# A nanobody against a response regulator, swap by swap

A phenylalanine on one of the target's helices is the only aromatic residue in a binding site otherwise made largely of aliphatic and charged side chains. The target is a two-component system response regulator from Micrococcales, possibly just one domain of it, and the binder is a nanobody. Nothing here is measured: every structure and every effect on binding is a prediction.

Target sequence: MADREVELTAREFALLEAFVEHPEQVLSREQLLGMVWDMDFDPGSNVVDVFVRSLRSKIGSERIVTVRGVGYRLRG

Starting nanobody: DVQLVESGGGLVQPGGSLRLSCAASESISGVRFMAWYRQGPGEQRELVAVIFDPPRAVYADSVKGRFTISRDNAKNMVYLLMSNLRPEDTAVYYCNRRNAPPWGQGTQVTVSS

In silico complex, binder last:
């Protein structure tokens, strides 16, 4: 296994896929819930934040930017 | 605009190997990530692998352990080494730096006995 390979869960991969499809765009928590969790309302949980933190730890924290009050963005 | 040219596809038997290449018309030094996608007959284009700079590689579950993505910034190339190929890997493979148009013509991979 190459030293550079990163293992993602299915949900983490779906989150990365959402970001890769929208490089340099700020995606809100609501948008990410719809795209990755197929939710049409916010259940009041921090599930998006939890998975973003997990993804950051695996691909490098600098690659996903938090935009306060708005959402998250993948650096392109 | 950056032009992306995929090559290296072909017809192989199950269990075979191929190396796909993606040539970029401009420098990819400093491009934070590059990706391979594939689109099978009648299917939507799906993400196969991502390579970041500095290098970290991420793979779809369907290809983990069989495919290896890499990049050579000096040559402006991205590669996908495919091993232990299966019929379900049959698709047109595309590379892209931004997951947005324009897309190249892609390179056909056909895995058939």
């Amino acid at each position: 296994m190459a030293d550079r390979e990163v293992e993602l869960t299915a949900r983490e991969f779906a989150l990365l896929e959402a970001f890769v499809e929208h490089p340099e765009q700020v995606l809100s928590r609501e948008q990410l819930l719809g795209m990755v969790w197929d939710m049409d309302f916010d259940p009041g949980s921090n599930v998006v934040d939890v998975f973003v933190r997990s993804l950051r730890s695996k691909i490098g924290s600098e690659r996903i930017v938090t935009v306060r009050g708005v959402g998250y963005r993948l650096r392109g | 605009d950056v032009q992306l040219v995929e090559s290296g596809g072909g017809l192989v038997q199950p269990g075979g190997s191929l190396r796909l290449s993606c040539a970029a018309s401009e420098s990819i030094s400093g491009v934070r990530f590059m990706a391979w996608y594939r689109q099978g007959p009648g299917e939507q284009r799906e993400l196969v692998a991502v390579i970041f700079d500095p290098p970290r590689a991420v793979y779809a579950d369907s290809v983990k352990g069989r495919f290896t993505i890499s990049r050579d910034n000096a040559k402006n190339m991205v590669y996908l080494l495919m091993s232990n190929l299966r019929p379900e890997d049959t698709a047109v493979y595309y590379c892209n730096r931004r997951n947005a148009p324009p897309w190249g013509q892609g390179t056909q991979v056909t895995v058939s006995s």

Residues are numbered sequentially along each chain, without an antibody numbering scheme. That phenylalanine is the target's F13, part of a hydrophobic surface with L16, V20 and I59. The nanobody meets the target with its framework and all three binding loops, CDR1 to CDR3. In each round, a script makes swaps in the template, meaning the best design so far.

## Round 1: P54N

The binder's P54, in CDR2, makes a backbone hydrogen bond to the target's R63. P54N is predicted to benefit binding and enters the template. N54 hydrogen-bonds to the backbone of target I59 and rests against R63, which gains a salt bridge with binder D53. Replacing the rigid proline may let the loop settle into these polar contacts.

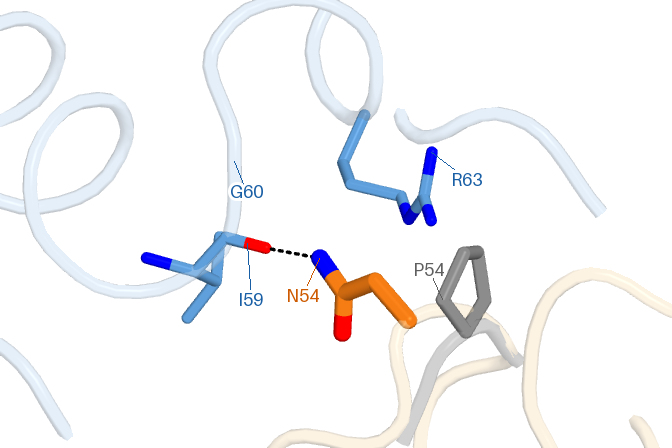
P54N near target I59, G60 and R63, with the old side chain gray, the new one orange and target residues blue. Throughout, dashed lines are the polar contacts of just the one model drawn; the text goes by what most predictions agree on, which may be fewer bonds.

## Round 2: R56K

In CDR2, R56 lies against target V6 and I59 and hydrogen-bonds to the backbone of target K58. The R56K variant is modelled to bind about as well as the template, which stays. Lysine keeps the same contacts, suggesting that either long, basic side chain can do this job.

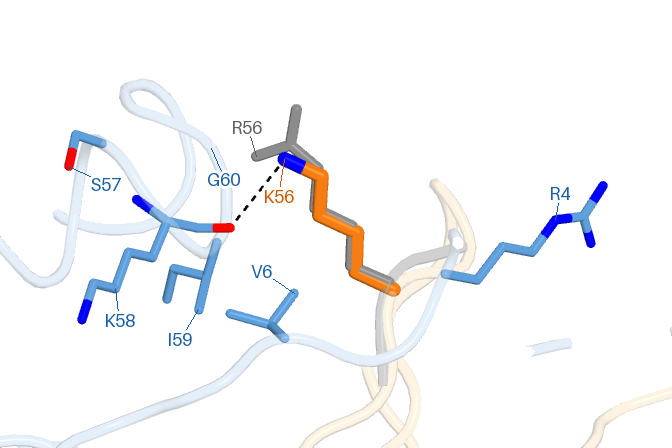
R56K with target R4, V6, S57, K58, I59 and G60.

## Round 3: F52Y

The ring of CDR2's F52 sits against target I59 and R63. With F52Y, predicted affinity falls sharply, and the swap is dropped. The variant cannot be placed reliably on the target, so its contacts are unknown. One possibility is that the site has neither room nor a bonding partner for the added hydroxyl.

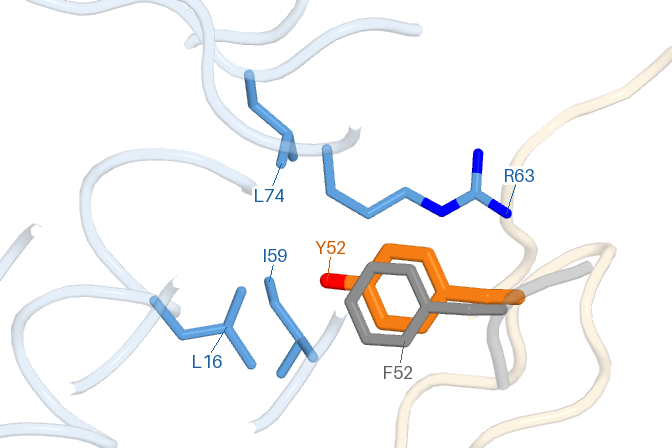
F52Y with target L16, I59, R63 and L74.

## Round 4: R32S

R32, in CDR1, touches target R75 and G76, shares a backbone hydrogen bond with G76, and sits near the like charges of R63 and R75. R32S is predicted to be roughly neutral, leaving the template unchanged. Serine keeps the G76 bond and adds hydrogen bonds to R63 and the R75 backbone. Any benefit may be offset elsewhere, as binder Y37 leaves target V20 and binder N54 leaves R63.

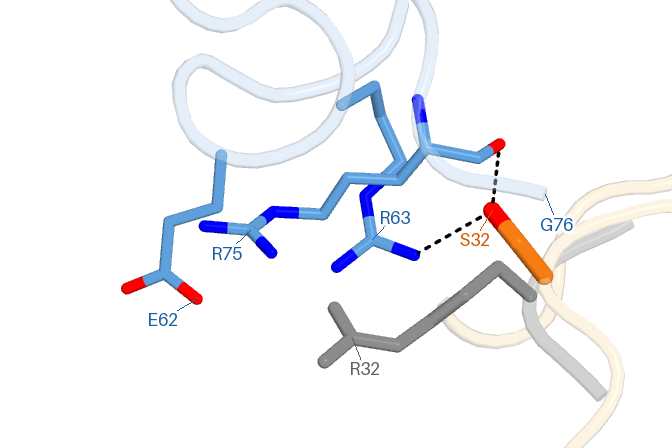
R32S with target E62, R63, R75 and G76.

## Round 5: P55L

CDR2's P55 only grazes target R4. The P55L variant is computed to be about as good a binder as the template and is not kept. Leucine, unlike proline, has a backbone NH, and a backbone hydrogen bond now forms with R4. Binder N99 also bonds to target E21, yet these additions bring no clear gain.

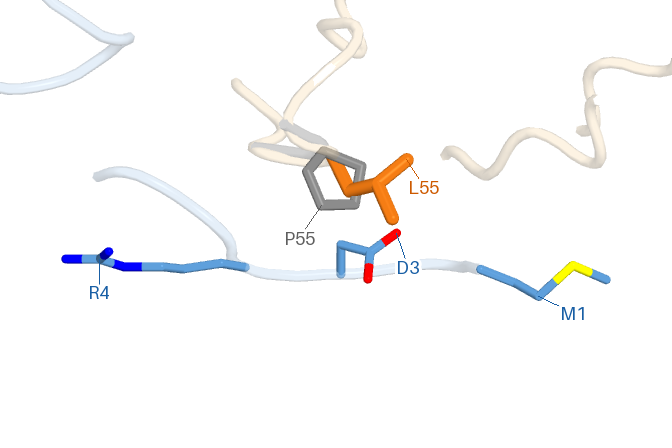
P55L with target M1, D3 and R4.

## Round 6: R32K+R97G

R32 holds target R75 and G76 as before, while CDR3's R97 just brushes G76. Together the swaps raise predicted affinity, and both join the template. K32 keeps the G76 backbone bond and is no longer close to the charge of R63, and G97 skims target P23. Binder R98 shifts from P23 to G76, and framework L47 gains a backbone hydrogen bond to target E17. Less positive charge near the target's arginines may help, but neither swap can be credited alone.

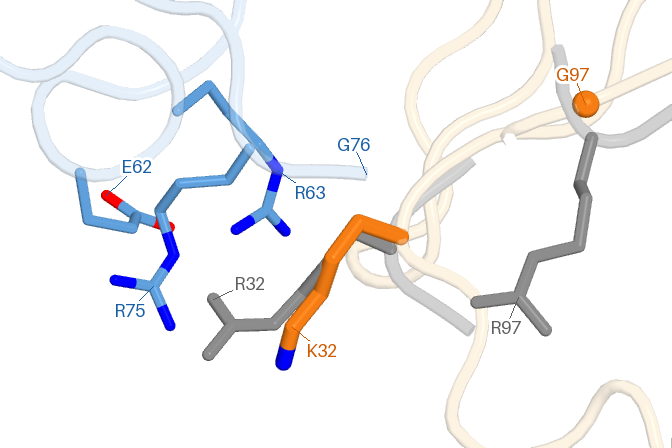
R32K+R97G with target E62, R63, R75 and G76.

## Round 7: P55G

P55 still has only a glancing contact with target R4. P55G is predicted to improve binding and is carried forward. Glycine makes a backbone hydrogen bond to R4, and framework Y37 bonds to the backbone of target V20, while binder N54 loses its hold on I59 and R63. The loop may be less strained, but the R4 bond is not a sufficient explanation, since leucine also makes one.

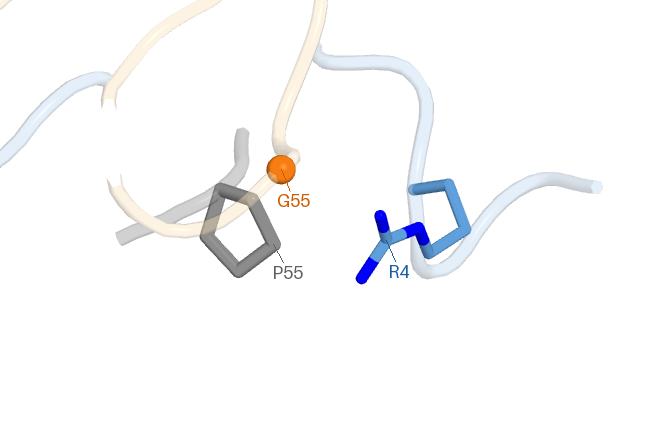
P55G beside target R4.

## Round 8: A100L

A100, in CDR3, lightly touches target P23. The A100L variant is a worse binder in the prediction and is set aside. Leucine finds no lasting contact, binder Y37 loses its bond to target V20 and its contact with E21, and binder L47 leaves V20. The extra bulk seems to disturb the neighbouring framework contacts.

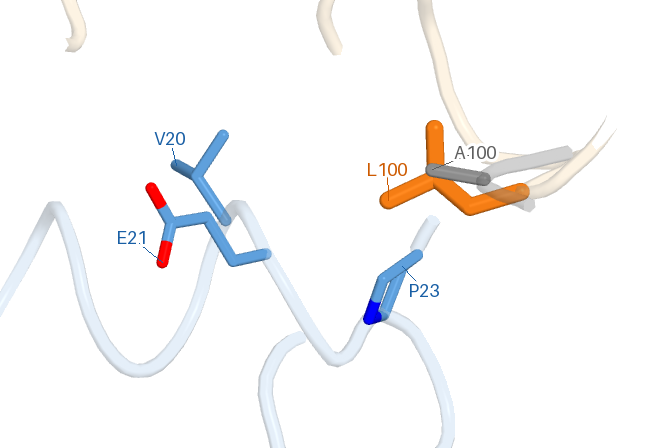
A100L with target V20, E21 and P23.

## Round 9: G97E+R98G

In CDR3, G97 skims target V20 and P23, and R98 leans on G76. The pair greatly lowers computed affinity, so the template stands. Neither new residue makes more than a faint contact, and the bonds from binder K32 to G76 and binder Y37 to V20 disappear. The added acid, the lost arginine or both could be responsible.

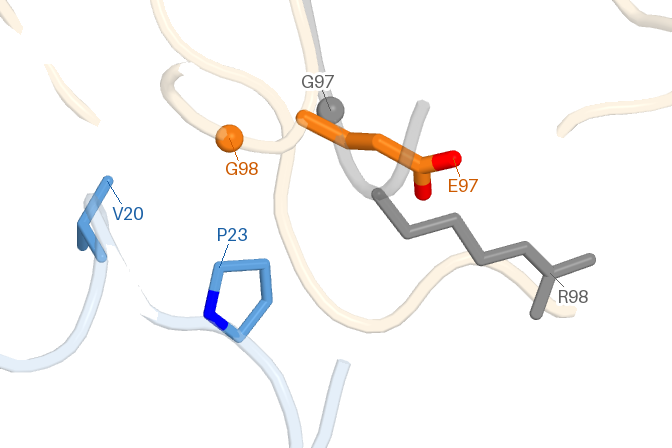
G97E+R98G with target V20 and P23, the old binder laid onto the new pose.

## Round 10: G55E

The backbone of G55 hydrogen-bonds to target R4. G55E is predicted to make little difference, and glycine stays. Glutamate only grazes R4, forming no salt bridge, while binder F52 regains a contact with target L16. Apparently neither the R4 bond nor glycine's flexibility is essential, and the contacts leave the ranking at this position unexplained.

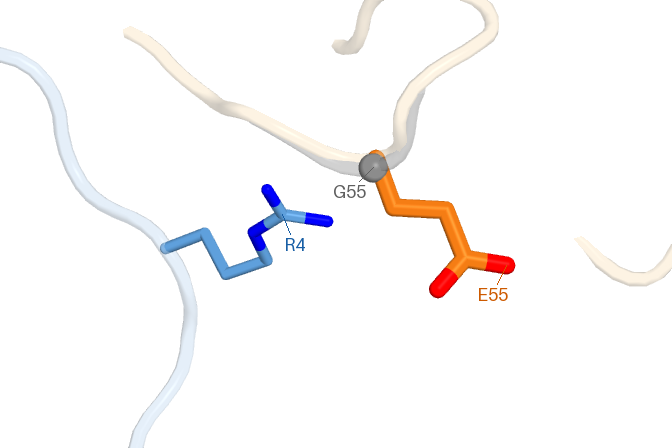
G55E beside target R4.

## Round 11: N54T+A100Q

N54 now sits loosely by target R4 and R63, and A100 by target P23. This variant is modelled as a far worse binder and is discarded. T54 and Q100 remain at the fringe, but binder K32 loses its bond to target G76, binder F33 leaves G76, and binder Y37 loses its V20 bond. The damage appears indirect and cannot be assigned to either swap.

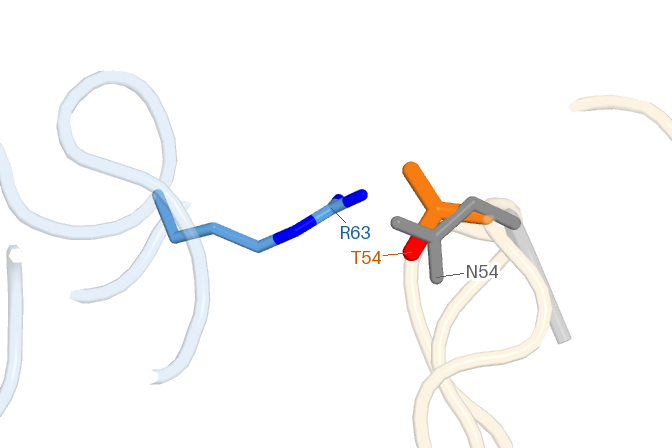
The N54T swap of this pair, beside target R63.

## Round 12: G97D

G97 has only slight contact with target V20 and P23. With G97D, expected affinity drops steeply, and glycine is retained. Aspartate makes no stable contact, while binder K32 loses its R75 contact and G76 bond and binder F33 leaves G76. An acid here may reshape CDR3 or displace nearby CDR1, which would also fit round 9.

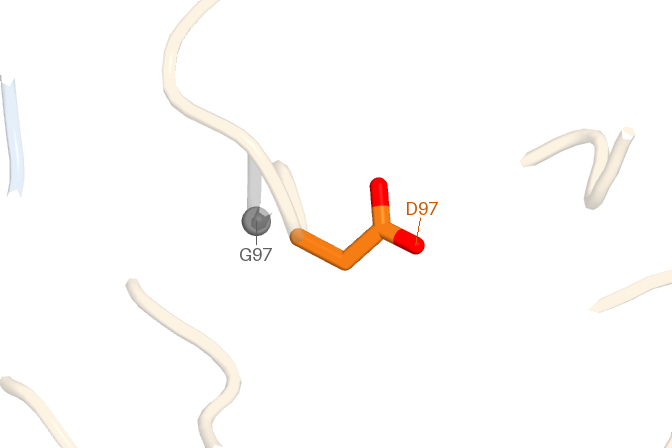
G97D, with no target residue close enough to be drawn.

## Round 13: K32P

K32 lies along target R75 and G76, bonded backbone to backbone with G76. K32P is predicted to be highly detrimental and is not adopted. Proline still touches G76, but the bond is gone, and binder F33, Y37 and L47 also lose contacts. Arginine, serine and lysine all support that bond, so proline's missing NH or constrained backbone is the likely cause.

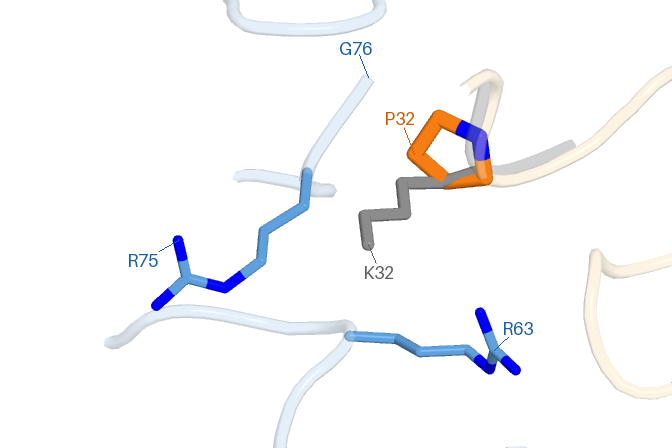
K32P with target R63, R75 and G76.

## Round 14: F52G

F52 continues to rest on target I59 and R63. The F52G variant is computed to bind far worse than the template, which stays. No dependable arrangement of the complex emerges. Removing the ring probably leaves a gap over I59, and glycine may also loosen CDR2.

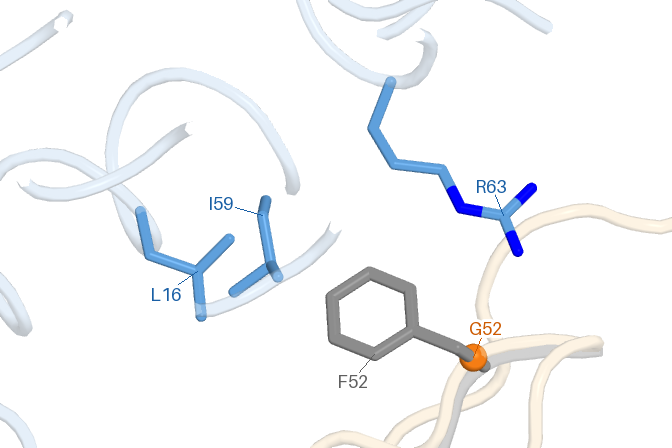
F52G with target L16, I59 and R63.

## Round 15: G55K+Y59R

In CDR2, G55 bonds to target R4 through its backbone, and Y59 lies against target E5. Predicted affinity is much lower with these swaps, and neither is kept. K55 touches target D3 and R59 forms a salt bridge with E5, but binder K32 and Y37 lose their bonds to G76 and V20. An attractive local charge pair may come at the cost of the overall fit, though the two swaps cannot be separated.

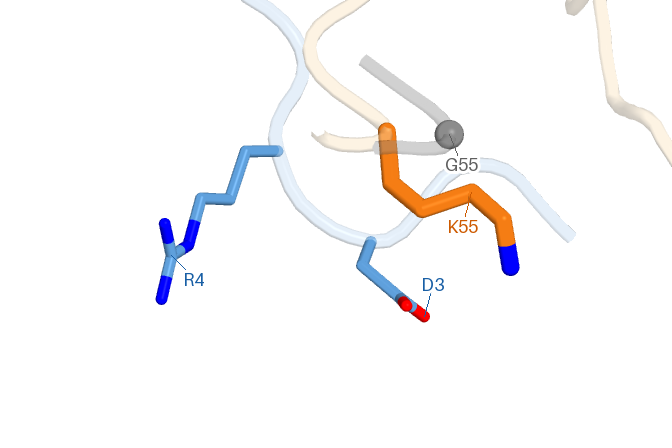
The G55K swap of this pair, with target D3 and R4.

## Round 16: F52A

The template's F52 packs against target I59 and R63. F52A is predicted to harm binding severely and is rejected. Again the binder has no reliable placement. Alanine is less flexible than glycine and also fares very poorly, which points to the missing ring. Together with tyrosine, these variants suggest a need for a large, nonpolar side chain that fits closely.

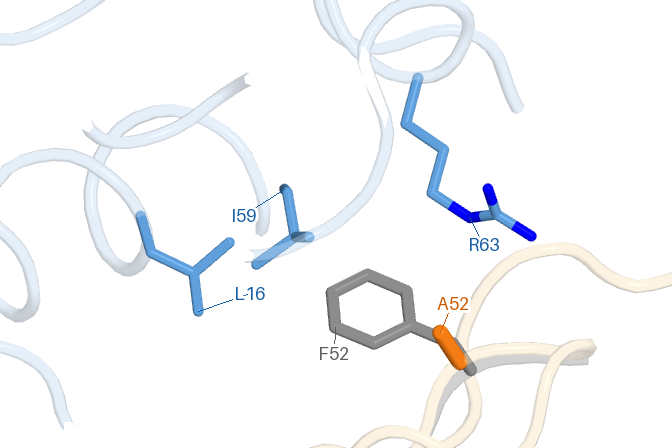
F52A with target L16, I59 and R63.

## Round 17: N54K

N54 makes only passing contact with target R4 and R63. The N54K variant is expected to bind worse, so asparagine remains. Lysine brushes target E62 and R63 without forming a salt bridge. A positive charge beside R63 may be unfavorable, although such faint contacts do not settle the matter.

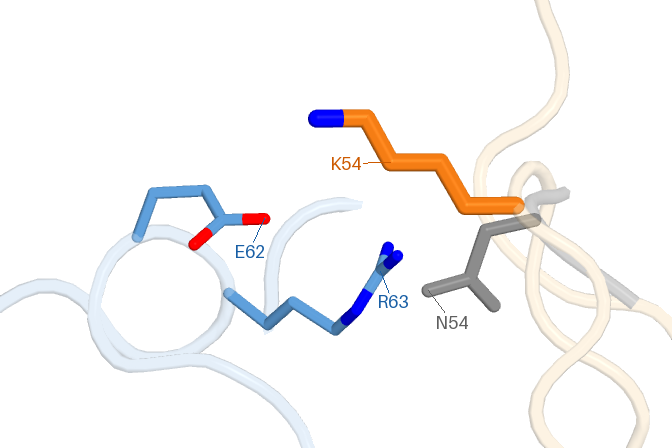
N54K with target E62 and R63.

## Round 18: V58M+R98K

CDR2's V58 nestles among target V6, L8, F13 and L16, and CDR3's R98 touches target G76. The pair lowers modelled affinity and is not carried forward. Methionine keeps valine's contacts and reaches target I59, but K98 has no persistent partner and binder Y37 loses its V20 bond. Crowding at 58 or the lost contact at 98 could each account for the result.

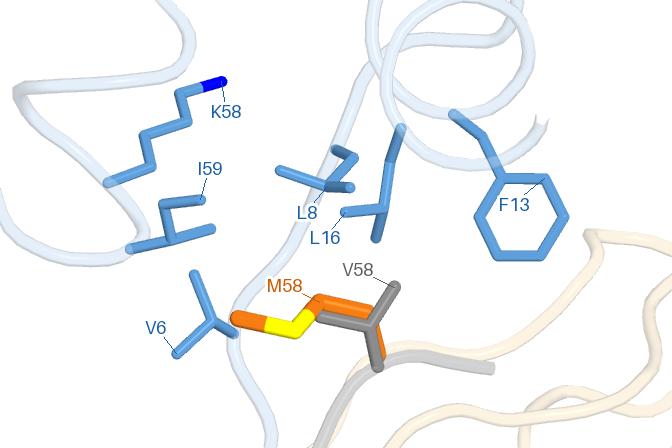
The V58M swap of this pair, with target V6, L8, F13, L16, K58 and I59.

## The resulting design

The best design overall is the template from round 7, carrying R32K+P54N+P55G+R97G. It is predicted to bind far better than the starting nanobody, and its interface is modelled with confidence.

Final nanobody: DVQLVESGGGLVQPGGSLRLSCAASESISGVKFMAWYRQGPGEQRELVAVIFDNGRAVYADSVKGRFTISRDNAKNMVYLLMSNLRPEDTAVYYCNGRNAPPWGQGTQVTVSS

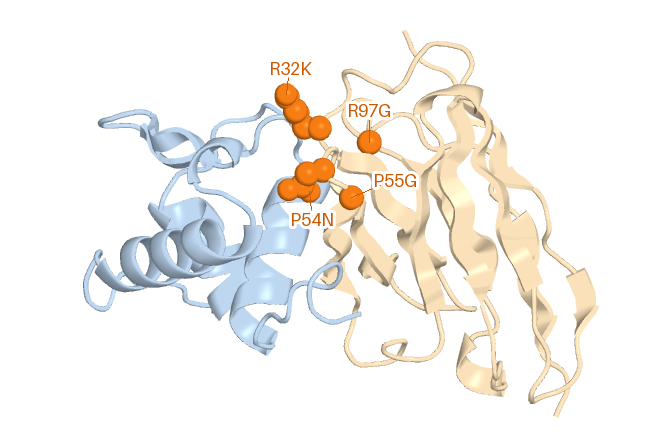
The whole final complex, with the target pale blue, the binder pale orange and side chains that differ from the start as orange spheres.

## What this target wants

The predictions favor nonpolar side chains over the target's hydrophobic surface. The clearest case is binder F52 against I59 and R63, where tyrosine, alanine and glycine all fare far worse. Binder V58 and L47 cover the F13 region, and F33 covers V20, P23, L74 and G76, though none of these is tested alone.

Around this core, the favored design makes hydrogen bonds to the target's backbone, from binder K32 to G76, Y37 to V20, and A57 to R4 and V6. The first two are often lost in poorer variants. Binder D53 and K64 supply salt bridges to target R63 and E7.

The predictions also favor a non-proline residue at binder position 32, asparagine over proline or lysine at 54, glycine or glutamate at 55, and either arginine or lysine at 56. In CDR3 they favor keeping G97, R98 and A100, and avoiding an acid at 97 or a bulky residue at 100. Even positions that hardly reach the target need care, because changes there can disturb contacts elsewhere.